# Side-chain substitutions in a minibinder against a Mut7-C RNase domain protein

The starting design is an 89-residue helical minibinder that rests its second and third helices against a bacterial Mut7-C RNase domain-containing protein.

Target: MSKADVHKKKGFIADAMLGRLARWMRFLGYDVLYCRDIDDRELVRTARAEDRILLTRDRELTKRFSVSHLLIRSEDVREQLKEVLSAFPGDRSERRCMQCNTPIRDIRKREVEGLVPEYVYLHNSRFQQCPRCGRIYWEGSHTENISRLLRELGGDLEMD

Starting design: MNLEEFKERAREVIEDAAAEEAKYMSPEEVAEELEYFEDAYKFFVDILEKALKRTDDEATREELYEKYLPLFKELIDQFASQAFQPRNQ

Predicted structure:
């Protein structure tokens, strides 16, 4: 109980223009809220209420409202992800559902038989599922290597 | 393999995944997934080009192509696998 609870991970909320960024961040384990039709006041209200960092490209929004934010400068999602990885390299946890932002949970391999391509089933032993939408994920031998490789966009790691 | 061959094979991975998704998804849904596949492609090419600049050794360069292509395929397969998953209703 003691020191495990002193670390808090930052949560995020992305404005309507950053949906692609949000999905990639969820793949990498960031907690990111996204709603395409949310207005600015509700966006800021939610960020404040849940102590989330607002991801936005709208400089005027950040001047109108006092809110913790990261101003995303690039229009290109590759560069956007680099900006996040550079600013918040350690604010990740277990992967989240790319669709729902829900923490994915372990599921028995037998339960996914017939729900994923057979080569995925045969070559992987650990599977996870979103409890909200049912999407299935897995921990293959390459999954950590993929995550490590993508983090090189932020300049944090080199692949061996 | 060389960088141009890597790019060709990576695009074949995308095309195969999109063709498979088209069996289960609307054209608009497939087009949305293609955006993420293109993102993955751009990420991998960027990272691979940086790694290639660090070495002139042909054996090391060959190892990079052999390492990265299966990783790219696994990433695309993880995105494409949603065509086989139940949707929350």
């Amino acid at each position: 109980m003691s020191k495990a609870d002193v670390h808090k991970k930052k949560g995020f909320i992305a404005d309507a223009m950053l949906g692609r960024l949000a999905r990639w961040m969820r793949f990498l384990g960031y907690d990111v809220l996204y709603c395409r039709d949310i207005d600015d006041r509700e966006l800021v209200r939610t960020a404040r209420a849940e102590d989330r960092i607002l991801l936005t490209r709208d400089r005027e929004l950040t001047k109108r409202f006092s809110v913790s934010h990261l101003l995303i400068r690039s229009e290109d999602v590759r560069e956007q992800l680099k900006e996040v990885l550079s600013a918040f390299p350690g604010d990740r946890s277990e992967r989240r559902c790319m669709q729902c932002n829900t923490p994915i949970r372990d599921i028995r391999k037998r339960e996914v038989e017939g729900l994923v391509p057979e080569y995925v089933y045969l070559h992987n032993s650990r599977f996870q599922q979103c409890p909200r939408c049912g999407r299935i994920y897995w921990e293959g031998s390459h999954t950590e290597n993929i995550s490590r490789l993508l983090r090189e966009l932020g300049g944090d790691l080199e692949m061996d | 393999m060389n960088l141009e061959e890597f790019k060709e094979r990576a695009r074949e991975v995308i095309e195969d995944a999109a063709a498979e998704e088209a069996k289960y998804m609307s054209p608009e849904e497939v087009a949305e997934e293609l955006e993420y596949f293109e993102d993955a492609y751009k990420f991998f090419v960027d990272i691979l080009e940086k790694a290639l600049k660090r070495t002139d050794d042909e054996a090391t360069r060959e190892e990079l192509y052999e390492k990265y292509l299966p990783l790219f395929k696994e990433l695309i397969d993880q995105f494409a696998s949603q065509a086989f998953q139940p949707r929350n209703q």

Binder helix 2 covers target Trp24 and neighbouring leucines, with acidic side chains reaching target Arg20, Arg23 and Lys82. Helix 3 runs past target Ile146 and Phe27 to the strand spanning Arg135 to Trp138. All structures and all gains or losses in binding are computational predictions, untested by experiment.

## Mutant 1

The binder's substitutions are tyrosine 36 to glutamine, glutamate 74 to isoleucine and phenylalanine 84 to valine. On the target, Tyr36 lies against Arg20, Arg23 and Trp24, Glu74 touches His142 and Ile146 and hydrogen-bonds to Thr143, and Phe84 meets Pro117.

The mutant underperforms the starting design in silico by a wide margin. No reliable binding mode emerges, perhaps because two rings and a hydrogen bond are removed together.

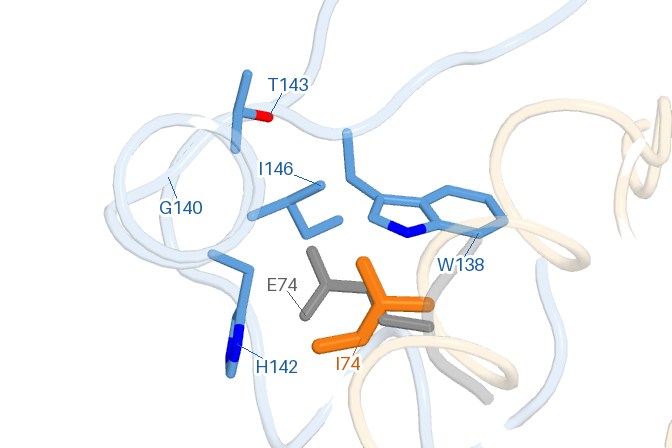
Glutamate 74 to isoleucine near target His142, Thr143 and Ile146, with the old side chain gray, the new one orange and target residues blue. Each close-up shows one of several predicted models, with close polar atoms joined by dashes; the discussion ignores those that don't recur across predictions.

## Mutant 2

This mutant changes phenylalanine 43 to tyrosine, glutamate 74 to lysine and glutamine 85 to valine. Phe43 fills a pocket lined by target Trp24, Val77, Arg78, Leu81, Leu150 and Leu153. Glu74 bonds to target Thr143, and Gln85 to the backbone of target Ile136.

In silico it underperforms severely, and its placement is uncertain. Burying a hydroxyl among leucines could be costly, although the other substitutions may contribute.

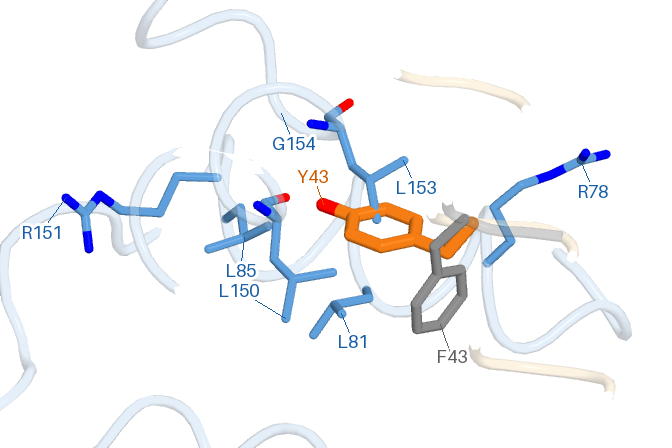
Phenylalanine 43 to tyrosine, overlaid on the earlier pose, near target Leu81, Leu150 and Leu153.

## Mutant 3

Helix 3 receives tyrosine 68 to glutamate, lysine 73 to tyrosine and glutamine 78 to phenylalanine. Tyr68 rests on target Leu149, Lys73 has no lasting partner, and Gln78 touches target Trp138 and hydrogen-bonds to Thr143.

The combination markedly underperforms in silico. Phe78 reaches target Phe27, Arg95, Met98 and Tyr137, but Glu68 only grazes target Leu149, and Tyr73 stays unengaged. Exchanging a ring for a charge beside that leucine may outweigh the new packing.

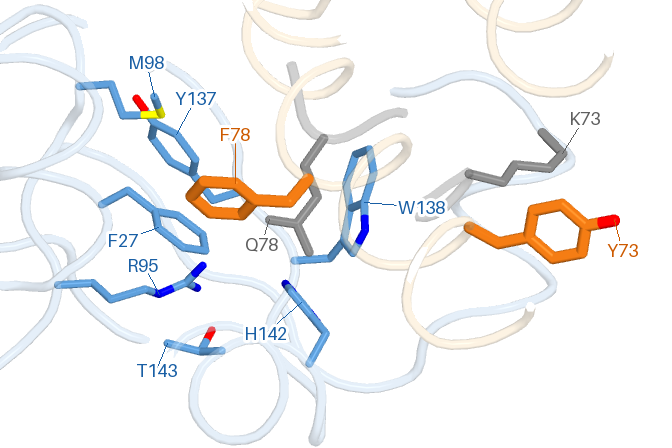
Glutamine 78 to phenylalanine and lysine 73 to tyrosine, with target Phe27, Arg95, Met98 and Tyr137.

## Mutant 4

The substitutions are phenylalanine 43 to aspartate, leucine 71 to tyrosine and glutamate 74 to arginine. Phe43 occupies the leucine-lined pocket, Leu71 contacts target His142, Asn145 and Ile146, and Glu74 sits alongside.

This mutant underperforms heavily in silico, with no dependable model of the complex. A carboxylate in a largely nonpolar pocket is a plausible cause, since it must shed water to enter.

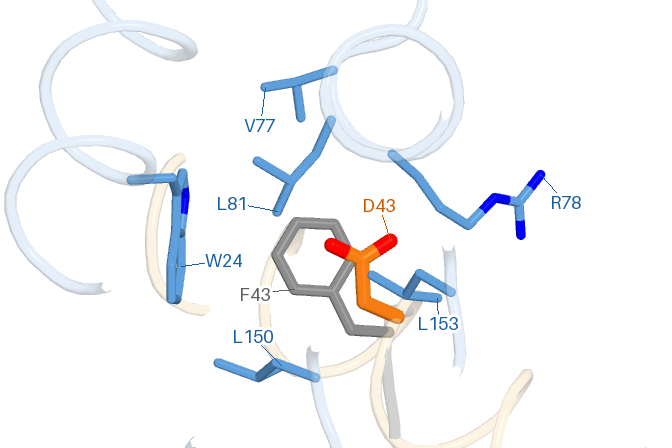
Phenylalanine 43 to aspartate, overlaid on the earlier pose, among target Trp24, Leu81, Leu150 and Leu153.

## Mutant 5

Here isoleucine 47 goes to valine and glutamate 74 to asparagine. Ile47 contacts target Leu149 and Leu153, while Glu74 engages target His142, Thr143 and Ile146.

The mutant performs comparably in silico, so the starting design remains the current lead. Val47 keeps both leucine contacts, and Asn74 trades the old partners for a hydrogen bond to target Trp138. Glutamate is apparently dispensable here.

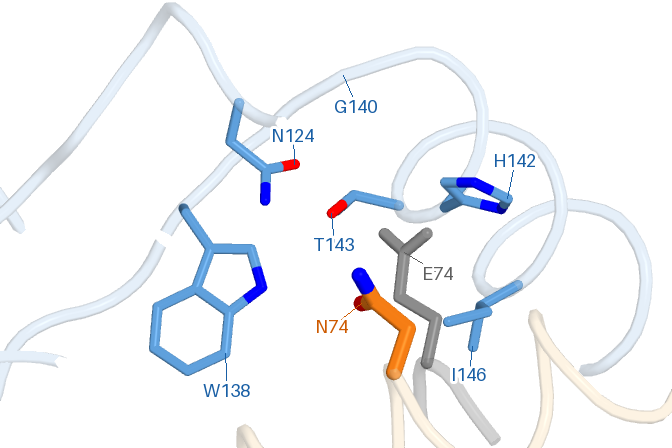
Glutamate 74 to asparagine near target Trp138, His142 and Thr143.

## Mutant 6

This mutant combines phenylalanine 43 to methionine, lysine 73 to histidine and aspartate 77 to alanine. Phe43 is the pocket residue, Lys73 makes no stable contact, and Asp77 only brushes target Tyr119 and Trp138.

It outperforms the starting design in silico and becomes the current lead, with all three substitutions retained. Met43 keeps every pocket contact except target Val77, while His73 and Ala77 remain peripheral. A flexible nonpolar chain may fit the pocket more comfortably, but the contacts show no obvious gain.

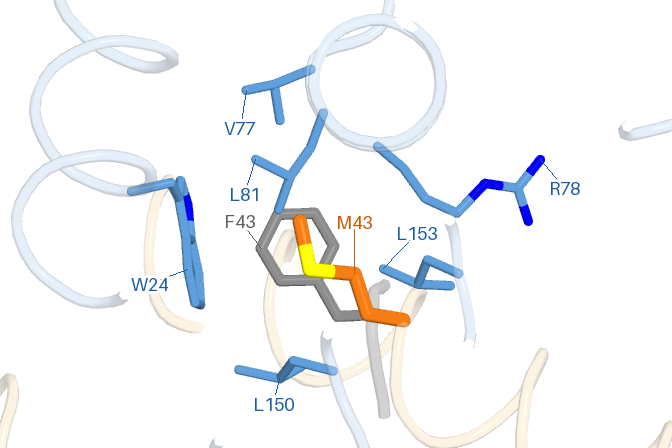
Phenylalanine 43 to methionine among target Trp24, Arg78, Leu81, Leu150 and Leu153.

## Mutant 7

The next substitutions are glutamate 35 to alanine, lysine 50 to arginine and glutamine 78 to isoleucine. Glu35 pairs with target Arg20, and Lys50 lies near the like-charged target Lys82. Gln78 now touches target Phe27 and hydrogen-bonds to Arg95 and Thr143.

In silico the mutant outperforms the current lead, and all three are carried forward. Ala35 bonds to target Arg20 through its backbone. Arg50, still near target Lys82, adds a hydrogen bond to the target's Glu152 backbone. Ile78 keeps only target Phe27. The added bond, or a nonpolar neighbour for that ring, may compensate for the lost polar contacts.

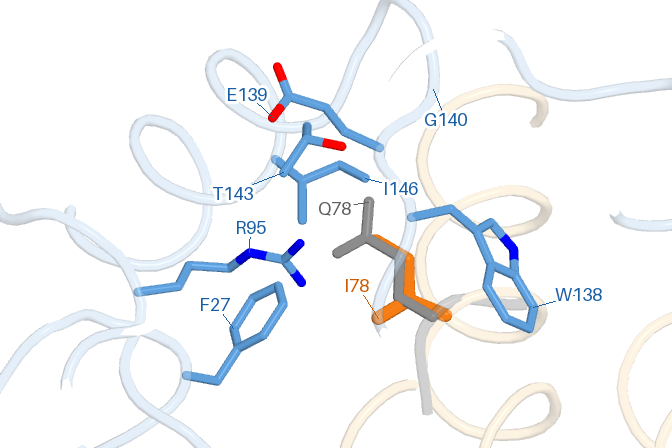
Glutamine 78 to isoleucine near target Phe27, Arg95 and Thr143.

## Mutant 8

Helix 3 takes phenylalanine 79 to tyrosine, glutamine 85 to phenylalanine and asparagine 88 to glutamine. Phe79 nestles among target Arg23, Trp24, Phe27 and Met98. Gln85 bonds to the target's Ile136 backbone, and Asn88 contacts target Gln99.

The mutant substantially underperforms in silico. Tyr79 keeps the same neighbours, Phe85 touches the strand without hydrogen-bonding, and Gln88 disengages. The lost bonds or a partly buried hydroxyl could be responsible.

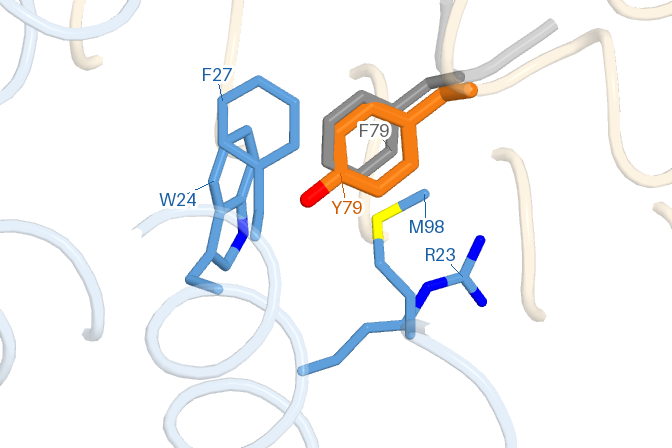
Phenylalanine 79 to tyrosine among target Arg23, Trp24, Phe27 and Met98.

## Mutant 9

This pair is isoleucine 47 to leucine and proline 86 to glycine. Ile47 lies against target Leu149, Leu150 and Leu153, and the Pro86 backbone hydrogen-bonds to target Arg135.

The pair outperforms the current lead in silico and is adopted. Leu47 keeps the three leucines and adds target Glu152. Gly86 hardly contacts the target, but binder Gln82 gains hydrogen bonds to target Arg135 and Tyr137, and binder Lys42 pairs with target Asp76. Leucine may fit better, or removing proline may let the helix end settle against the strand.

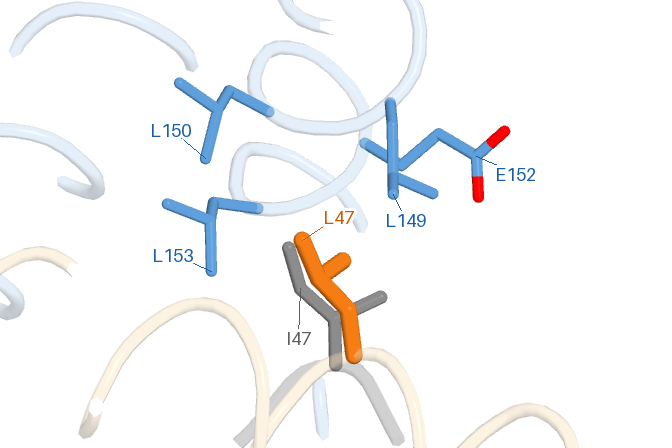
Isoleucine 47 to leucine beside target Leu149, Leu150, Glu152 and Leu153.

## Mutant 10

The substitutions are aspartate 39 to glutamine, glutamate 74 to glutamine and phenylalanine 79 to methionine. Asp39 forms a salt bridge with target Arg20 and a hydrogen bond to Trp24. Glu74 touches target His142 and Ile146, and Phe79 meets target Arg23, Trp24 and Met98.

In silico the mutant underperforms sharply and cannot be placed reliably. Losing both a charge and a ring around target Trp24 is a likely explanation.

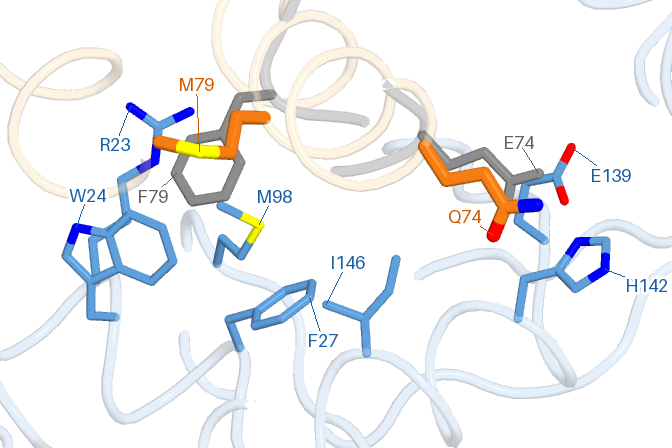
Glutamate 74 to glutamine and phenylalanine 79 to methionine, overlaid on the earlier pose, with target Trp24, Met98, His142 and Ile146.

## Mutant 11

This mutant carries aspartate 46 to tryptophan, tyrosine 68 to phenylalanine and glutamate 74 to histidine. Asp46 pairs with target Arg78 and Lys82, Tyr68 covers target Leu149, and Glu74 adjoins target His142 and Ile146.

It roughly matches the current lead in silico and is not adopted. Trp46 lies along target Arg78, Lys82 and Leu153, Phe68 keeps its contact, and His74 adds hydrogen bonds to target Trp138 and Thr143. These gains may simply offset the lost salt bridges.

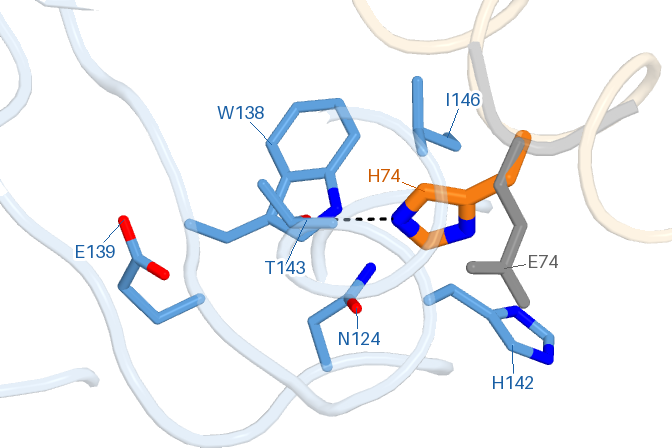
Glutamate 74 to histidine near target Trp138, His142, Thr143 and Ile146.

## Mutant 12

Here lysine 42 goes to tyrosine, leucine 75 to histidine and glutamine 82 to tyrosine. Lys42 pairs with target Asp76, and Leu75 sits among target Trp24, Phe27 and Ile146. Gln82 hydrogen-bonds to target Arg135, Ile136 and Tyr137.

The mutant underperforms by a large margin in silico. Tyr42 leans on target Arg78, Tyr82 contacts target Arg23, Met98 and Tyr137, and His75 keeps leucine's neighbours. The salt bridge and three hydrogen bonds disappear, and polar histidine probably suits its hydrophobic surroundings poorly.

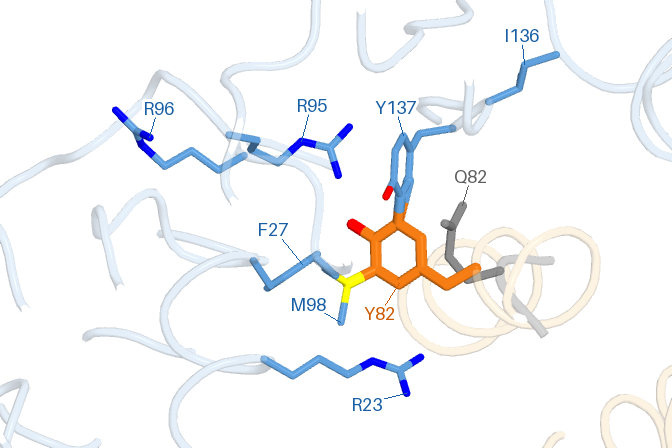
Glutamine 82 to tyrosine near target Arg23, Met98, Ile136 and Tyr137.

## Mutant 13

The substitutions are tyrosine 36 to histidine, leucine 75 to phenylalanine and glutamine 85 to arginine. Tyr36 and Leu75 both contact target Trp24, and Gln85 bonds to the target's Ile136 backbone.

Relative to the current lead, it strongly underperforms in silico. The binder shifts, and its His36 and Asp39 both lose target Trp24, although His36 bonds to target Arg23. Phe75 additionally reaches target Leu150, while Arg85 detaches. The larger ring at 75 may push the helices out of position.

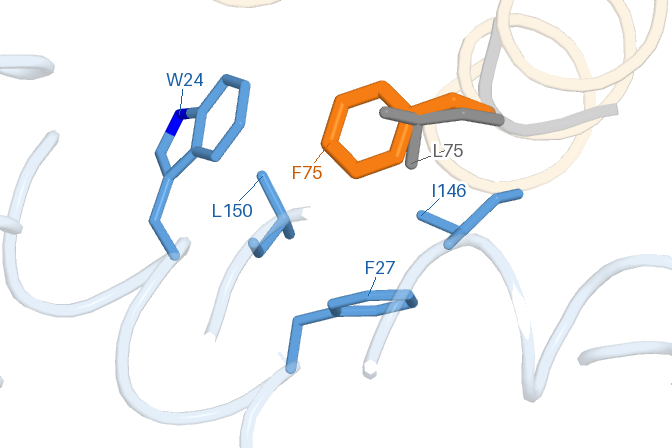
Leucine 75 to phenylalanine among target Trp24, Phe27, Ile146 and Leu150.

## Mutant 14

Helix 2 receives tyrosine 36 to phenylalanine, lysine 42 to arginine and leucine 47 to phenylalanine. Tyr36 covers target Arg20, Arg23 and Trp24, Lys42 pairs with target Asp76, and Leu47 meets the target's leucine cluster.

This mutant underperforms in silico. Phe36 preserves its contacts, but Arg42 loses the salt bridge. Phe47 still touches the cluster, whereas binder Met43 loses target Leu81, Leu150 and Leu153, suggesting that the ring crowds it out of the pocket.

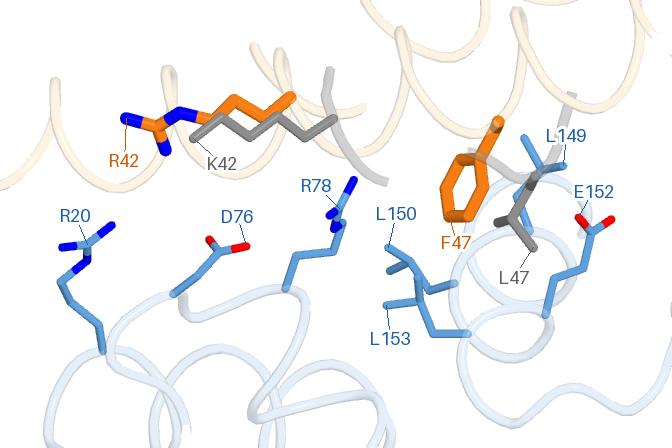
Leucine 47 to phenylalanine and lysine 42 to arginine, with target Asp76, Arg78, Leu149, Leu150 and Leu153.

## Mutant 15

This mutant combines aspartate 39 to glutamate, alanine 40 to isoleucine and glutamate 74 to leucine. Asp39 links target Arg20 and Trp24, Ala40 lies against that tryptophan, and Glu74 touches target His142 and Ile146.

It underperforms drastically in silico, leaving the binding mode unresolved. Two enlarged side chains beside target Trp24 may prevent close approach, even though the charge at 39 is conserved.

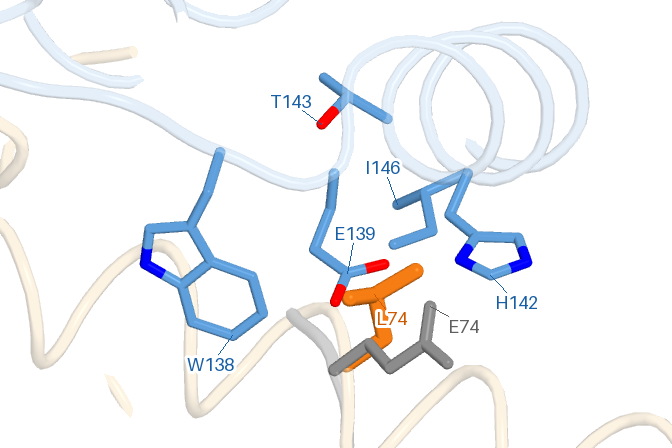
Glutamate 74 to leucine, overlaid on the earlier pose, near target Trp138, His142 and Ile146.

## Mutant 16

The substitutions are aspartate 46 to serine and phenylalanine 84 to histidine. Asp46 forms salt bridges with target Arg78 and Lys82, and Phe84 rests on target Val116 and Pro117.

In silico the mutant is about level with the current lead, which stands. Ser46 hydrogen-bonds to target Arg78, and His84 has no persistent partner. Neither the salt bridges nor the ring contact appears essential.

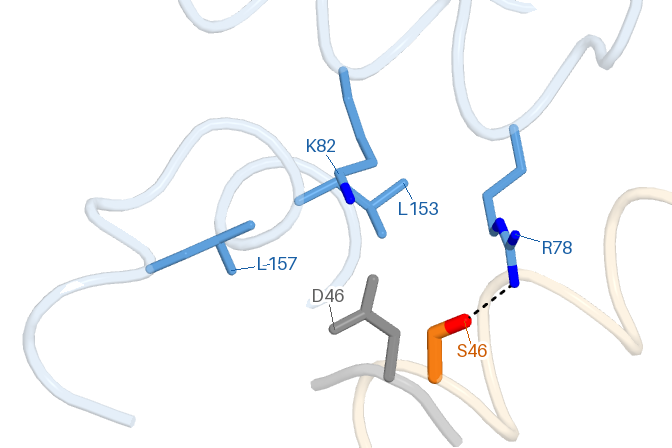
Aspartate 46 to serine near target Arg78 and Lys82.

## Mutant 17

Here tyrosine 36 goes to arginine, phenylalanine 79 to aspartate and glutamine 85 to glycine. Both rings contact target Arg23 and Trp24, and Gln85 holds the target's Ile136 backbone.

The mutant greatly underperforms in silico and yields no trustworthy complex. Charges replace both rings around target Trp24, and Arg36 would probably be repelled by the two nearby target arginines.

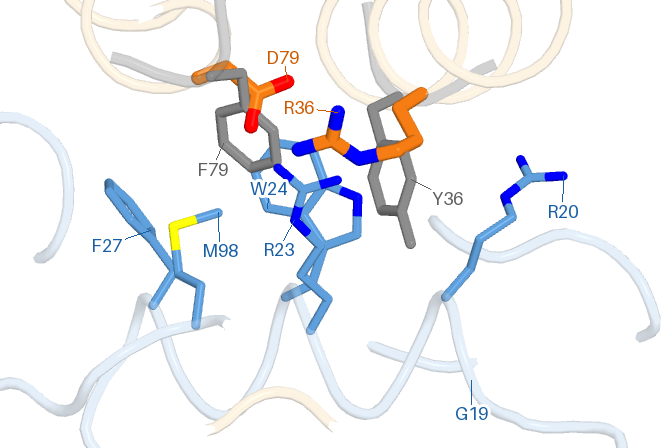
Tyrosine 36 to arginine and phenylalanine 79 to aspartate, overlaid on the earlier pose, with target Arg20, Arg23, Trp24 and Met98.

## Final design and target preferences

The best design is mutant 9, which includes the substitutions of mutants 6 and 7. It far outperforms the starting design in silico, and its interface is predicted with confidence.

Final design: MNLEEFKERAREVIEDAAAEEAKYMSPEEVAEELAYFEDAYKMFVDLLERALKRTDDEATREELYEKYLPLFHELIAIFASQAFQGRNQ

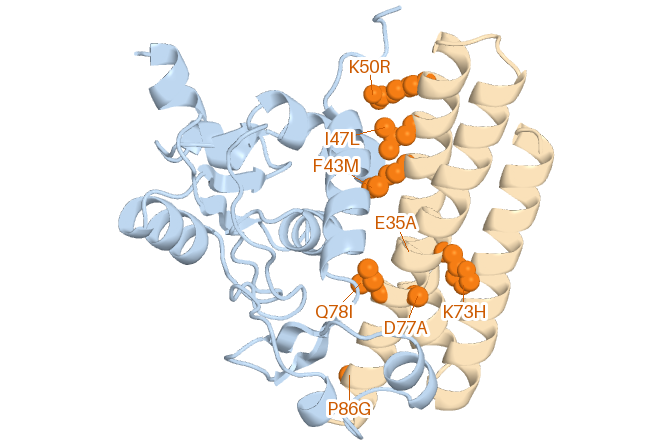
The final complex, with the target pale blue, the binder pale orange and side chains that differ from the start as orange spheres.

Because substitutions came in groups, preferences at single positions are inferences. The predictions favor enclosing target Trp24 with aromatic Tyr36 and Phe79, a small Ala40, an aliphatic Leu75, and a short, acidic Asp39 that also reaches target Arg20. They favor methionine at binder position 43 and leucine at 47 against the target's leucine cluster, isoleucine at 78 beside target Phe27, and a ring at 68 over target Leu149. Binder Gln82 and Gln85 are best kept for hydrogen bonding to the target strand.

Binder positions 46 and 84 appear more permissive, and 74 accepts asparagine or histidine, although its other replacements occur only in poorly performing mutants. The predictions disfavor polar or charged groups at 43, 75 and 79, extra bulk at 39, 40, 47 and 75, and loss of the hydrogen bonds along the strand.